Designing a minibinder against the tyrosine phosphatase YfkJ

The target was the low molecular weight protein-tyrosine-phosphatase YfkJ from Porphyridium purpureum.

Target sequence: MMEERKSVLFVCLGNINRSAVAEAILRQRYASPQVKIKSAGTGGHFEGCGADPDMKAAAQLKGLDMSAHVAKQVTRQDLIEYDIVCAMDSENLRGVKRLCPNMAHKMVLLLPHYAPELALQDTPDPYYTGGHAAVIDIIDAAVKNLADKENLR

Starting minibinder: SPLAPVLDSDDPEEIRRRMQKLARSTKQLFEYLYEKHKDTMNKEQNEQHEKVAKIIDELEALLDDPKTPNEILAAKLEELLRNSKEYTRLLEQ

This is the structural model for those sequences.
């Protein structure tokens, strides 16, 4: 019997930058192989696309492989299935709460919940400003704490 | 245009709300980056920081006036995003 381990879903808007790299970080750096991990977007504009090229390049420089990532739109079933739902920003959090209100108790805002010491509410969206390497570092700090707090190692 | 997702609405008040949110998020990243790097920034990085700070102040003044047209807000926000991208590039080299 596999040890009970929490499953984690990361959600941003497009699933090409923030939530995609959060998934890669948790899977490749911190979580044991048995932990079920997914990322998805509240929007479907990029469904089927790979990760943002600038995020993929910045992640590769930090030893993270995003080459197999495929953007997905979040489903109600995803929100039922996964134990922890990490929204990257407050609009993503509102979106998943609207999609599945009965599961709102599993839904958290990544940075305030797991990295309150950063004093950031929303994970910045590098689609607009760049700063992909900085965004990776911000997410890495929160995901490391998530893995420790939720015993995912 | 980098603002295409923000401007994709028939409701001017929704466009304004989206621009305000993006401006706030951009300022938050800007402040985080400054606190992280302020003790090690070189002259070029400090000059770009001052440029971005000025654009933020100008955009906030425009946002304080409810009569400011969305076209003016969008132009200033694009200026902010271009200069924020240059700031992050300088900090990450």
């Amino acid at each position: 019997m596999m040890e009970e381990r929490k499953s984690v879903l990361f959600v941003c808007l497009g699933n090409i930058n923030r939530s995609a790299v959060a998934e890669a970080i948790l899977r490749q750096r911190y979580a044991s192989p048995q932990v079920k991990i997914k990322s998805a977007g509240t929007g479907g504009h990029f469904e089927g696309c790979g990760a943002d090229p600038d995020m993929k390049a910045a992640a590769q420089l930090k030893g993270l492989d995003m080459s197999a990532h495929v953007a997905k739109q979040v489903t109600r079933q995803d929100l039922i299935e996964y134990d922890i739902v990490c929204a990257m920003d407050s609009e993503n959090l509102r979106g998943v709460k609207r999609l599945c209100p009965n599961m709102a108790h599993k839904m958290v805002l990544l940075l305030p919940h797991y990295a309150p010491e950063l004093a950031l509410q929303d994970t910045p969206d590098p689609y607009y400003t760049g700063g992909h390497a900085a965004v990776i570092d911000i997410i890495d700090a929160a995901v490391k704490n998530l893995a420790d707090k939720e015993n995912l190692r | 245009s980098p603002l295409a997702p923000v401007l994709d609405s028939d409701d001017p008040e929704e466009i304004r709300r989206r621009m305000q949110k993006l401006a706030r998020s951009t300022k938050q990243l800007f402040e985080y980056l400054y606190e992280k790097h302020k003790d090690t920034m070189n002259k070029e990085q400090n000059e770009q920081h001052e440029k971005v700070a000025k654009i933020i102040d100008e955009l906030e003044a425009l946002l304080d006036d409810p009569k400011t047209p969305n076209e003016i807000l969008a132009a200033k926000l694009e200026e902010l995003l271009r200069n924020s991208k240059e700031y992050t590039r300088l900090l990450e080299q």

All structures and binding effects described here come from computation rather than experiment.

1. L29Q+E92M was predicted to diminish binding sharply, and the starting design remained the incumbent. In the binder's first helix, Leu29 had packed against target Pro124 and Thr129; glutamine kept the former contact and hydrogen-bonded to the latter. In the third helix, Met92 lay against target Ala134 but lacked glutamate's hydrogen bonds to the Ala133 and Ala134 backbone. Either mutation could have been responsible.

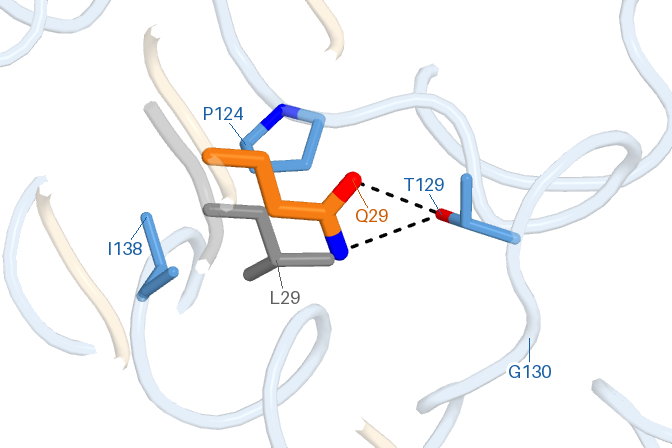
L29Q near target Pro124 and Thr129, with the old side chain gray, the new one orange and target residues blue. In every panel, a dashed line is a polar contact in that particular model; the description keeps to bonds found in a majority of the models.

2. S84R ranked lower than the incumbent and was dropped. Ser84, in the third helix, had only grazed target Thr129, whereas arginine hydrogen-bonded to its backbone. However, the pose shifted, separating binder Leu29 from target Pro124 and binder Leu81 from target Tyr128. The packing lost may have outweighed the contacts gained.

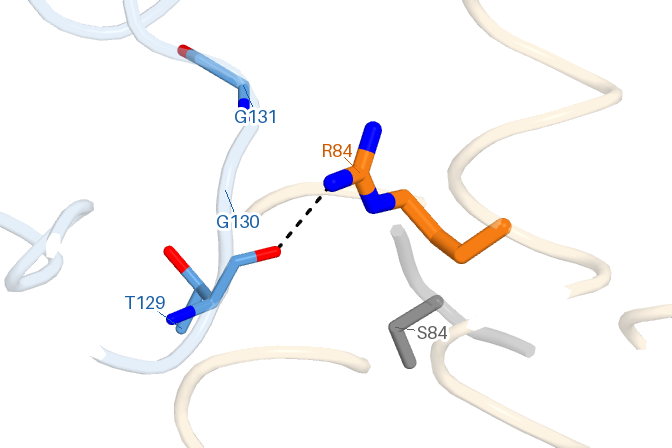
S84R beside target Thr129, Gly130 and Gly131.

3. L22F+H49Y scored far below the incumbent. Phenylalanine, like the leucine it replaced in the first helix, rested against target Tyr128, while position 49 in the second helix made no lasting target contact in either form. Binder Leu81 and Lys85 lost their packing against target Tyr128 and Thr129, respectively. Both mutations were discarded.

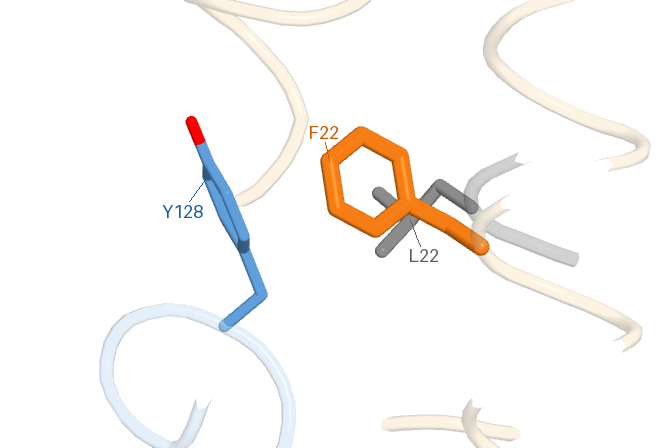
L22F beside target Tyr128.

4. With L29S+Y32R, predicted affinity fell steeply, and neither mutation was kept. Binder Leu29 had covered target Pro124 and Thr129, and Tyr32, further along the first helix, had met target Leu120 and Ile138. The variant could not be placed reliably on the target. A small polar residue and a charged one were probably poor partners for this largely hydrophobic surface.

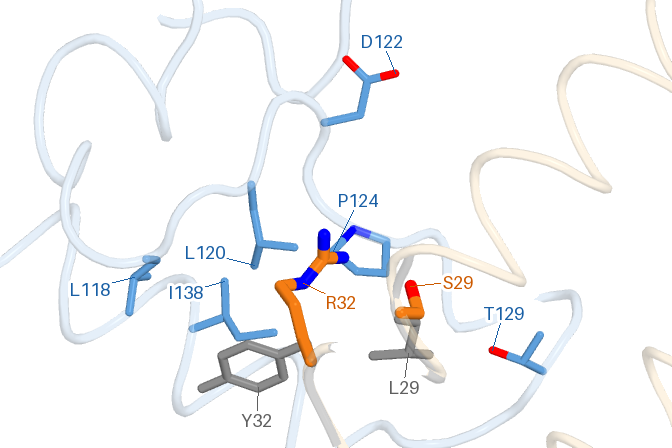
Y32R and L29S, overlaid on the earlier pose, near target Leu120, Pro124, Thr129 and Ile138.

5. P5Y+R17K was predicted to be neutral, leaving the incumbent in place. Pro5, in the binder's N-terminal loop, had brushed target Tyr127 and Tyr128; tyrosine made similarly faint contact with His45 and Tyr128. In the first helix, Lys17 gave up arginine's salt bridge to target Glu91 but also escaped the like charge of target Arg94.

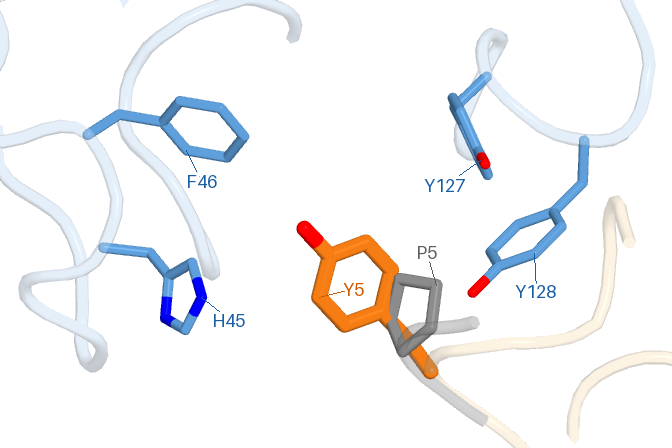
P5Y near target His45, Tyr127 and Tyr128.

6. R17Q ranked about level with the incumbent and was not adopted. Glutamine made no steady contact with the target. As with lysine, the attraction to target Glu91 and the repulsion from Arg94 disappeared together, suggesting that the two had roughly cancelled.

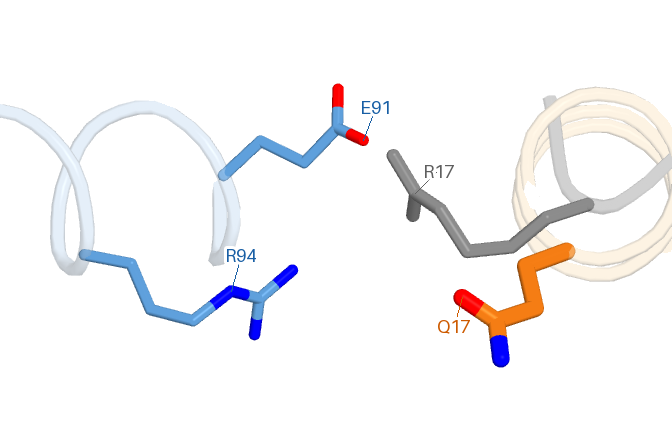
R17Q near target Glu91 and Arg94.

7. L22F alone was predicted to be deleterious and was rejected. The ring still met target Tyr128, but the binder's third helix loosened: Thr88 lost its hydrogen bond to the target Thr129 backbone, and Lys85 and Glu92 left target Gly130 and Gly131. The bulkier side chain may have disturbed how the helices sat against this loop.

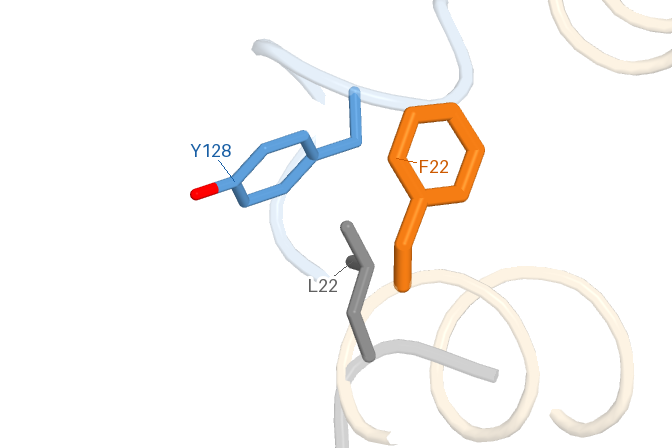
L22F against target Tyr128.

8. P2I+K21S was predicted to boost binding and became the incumbent. In the N-terminal loop, Ile2 packed against target Tyr128, which proline had scarcely reached. In the first helix, Ser21 stayed, like lysine, at the fringe of target Glu91 and Asp122. Added hydrophobic contact offered a plausible explanation, although the two mutations were not tested separately.

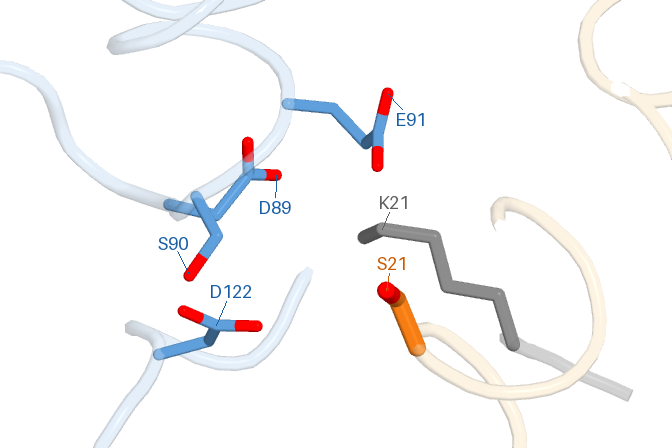
K21S near target Ser90, Glu91 and Asp122.

9. L22W+Y32M ranked far lower than the new incumbent and was set aside. Trp22 retained contact with target Tyr128, but Met32 reached only Ile138, losing tyrosine's contact with Leu120. Binder Lys36 also lost its salt bridge to target Asp137, and binder Thr88 came away from target Gly131. Excess bulk at 22, reduced coverage at 32, or both could account for the result.

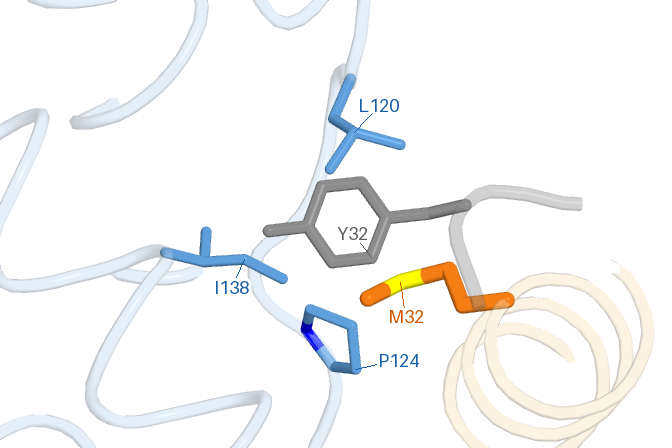
Y32M near target Leu120, Pro124 and Ile138.

10. L29V caused a large fall in predicted affinity and was not retained. Valine packed against target Pro124, as leucine did in the incumbent, yet binder Thr88 lost its packing on target Gly130 and its hydrogen bond to the Gly131 backbone. Hydrophobicity alone therefore seemed insufficient. Valine is shorter and less suited to a helix, and it may have supported the interface less well.

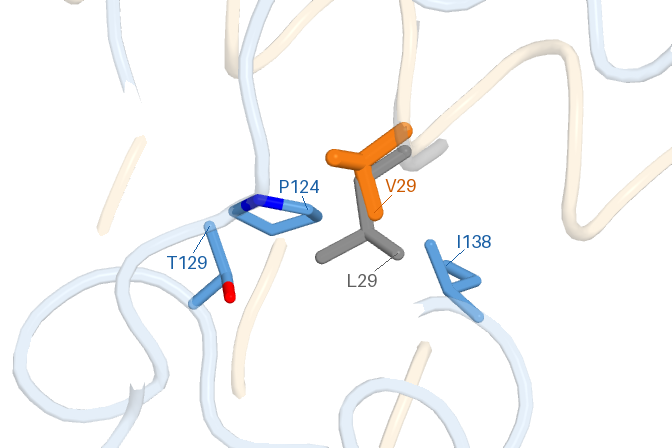
L29V near target Pro124, Thr129 and Ile138.

11. S84M scored above the incumbent and replaced it. Methionine packed against target Thr129, as serine by then also did, while binder Leu29 regained contact with Thr129 and binder Lys85 met target Tyr128. A flexible, uncharged side chain may have filled this space without the displacement seen with arginine.

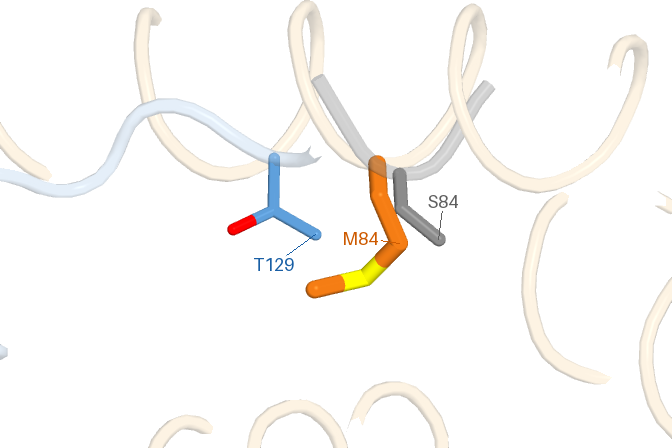
S84M against target Thr129.

12. S21G+L29F was predicted to be beneficial, and both mutations were carried forward. Phe29 kept leucine's contacts with target Pro124 and Thr129 and extended to Ala134 and Ile138. Gly21 only skirted target Asp122, much as serine had skirted Glu91. Fuller coverage of the hydrophobic patch would fit the earlier results at position 29, but a contribution from glycine could not be excluded.

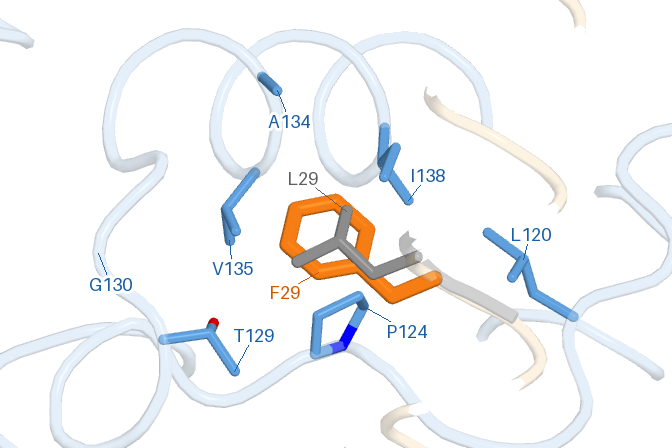
L29F among target Pro124, Thr129, Ala134 and Ile138.

13. L22T+Y32G was predicted to diminish binding greatly, so the incumbent stood. Thr22 still touched target Tyr128, but glycine at 32 abandoned target Leu120 and Ile138. Binder Ile2 also lost its packing and backbone hydrogen bond with target Tyr127. Removing the aromatic ring probably hurt, though both mutations could also have destabilized the first helix.

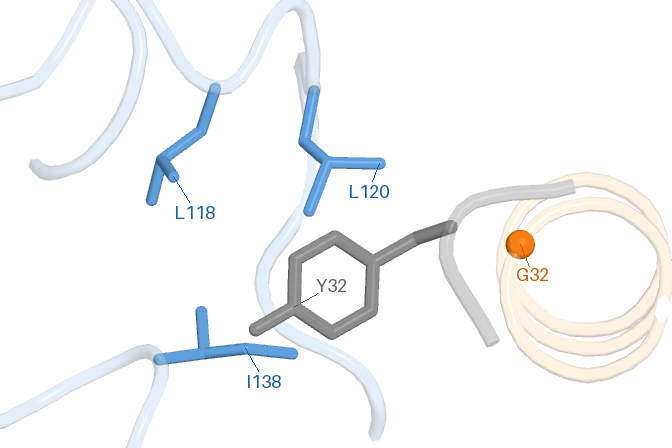
Y32G near target Leu118, Leu120 and Ile138.

14. E92K left predicted affinity essentially unchanged and was not taken up. Lysine lost glutamate's packing against target Gly131 and Ala133 and its hydrogen bond to the Ala134 backbone. The binder's terminal Gln93, however, formed backbone-to-backbone hydrogen bonds with target His132 and Ala133 and packed against Ala134, perhaps compensating.

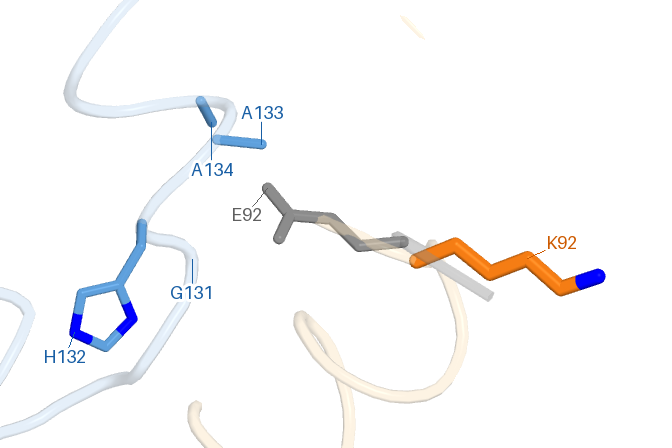
E92K near target Gly131, His132, Ala133 and Ala134.

15. L22I+E92T ranked lower, and the incumbent was retained. Ile22 preserved contact with target Tyr128, but binder Ile2 no longer packed against target Tyr127. Thr92 lost glutamate's contacts, this time with no new ones from binder Gln93. The contacts did not establish which mutation mattered more.

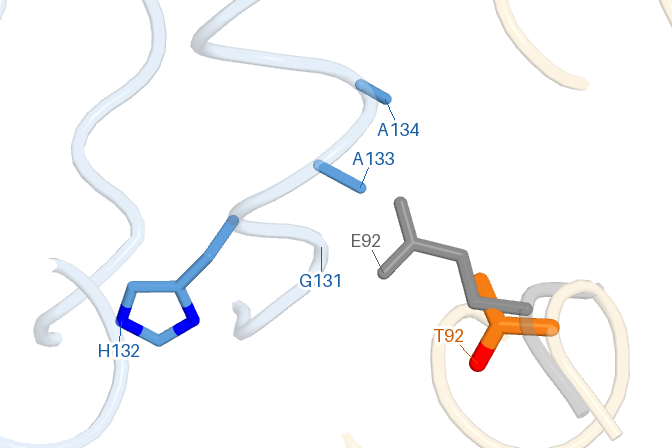
E92T near target Gly131, Ala133 and Ala134.

The best design was variant 12, which carried P2I+K21G+L29F+S84M relative to the start. It ranked far higher than the starting design, and its interface was predicted with confidence.

Final minibinder: SILAPVLDSDDPEEIRRRMQGLARSTKQFFEYLYEKHKDTMNKEQNEQHEKVAKIIDELEALLDDPKTPNEILAAKLEELLRNMKEYTRLLEQ

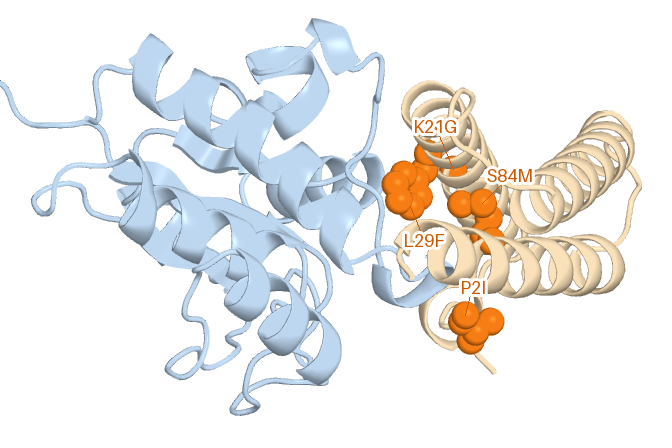
The final complex, with the target pale blue, the binder pale orange and side chains that differ from the start shown as orange spheres.

The predictions favored a binder that covered the target's hydrophobic surface while holding the stretch from Tyr127 to Ala134. Large nonpolar or aromatic side chains suited the first helix: Phe29 against target Pro124, Thr129, Ala134 and Ile138, and Tyr32 against Leu120 and Ile138. Target Tyr128 was surrounded by binder Ile2, Leu22, Leu81 and Lys85, with leucine the preferred residue among those tried at 22. In the third helix, methionine was favored at 84 beside target Thr129, while Thr88 and Glu92 supplied hydrogen bonds to the target backbone. Glu92 could be exchanged for lysine, and Arg17 for glutamine, at little predicted cost.

The predictions disfavored valine at 29, phenylalanine at 22 and arginine at 84. Polar residues at 29, other replacements at 22 and loss of the ring at 32 also accompanied lower rankings, although only in paired mutations. Overall, they favored fuller nonpolar packing that left the neighboring backbone hydrogen bonds intact.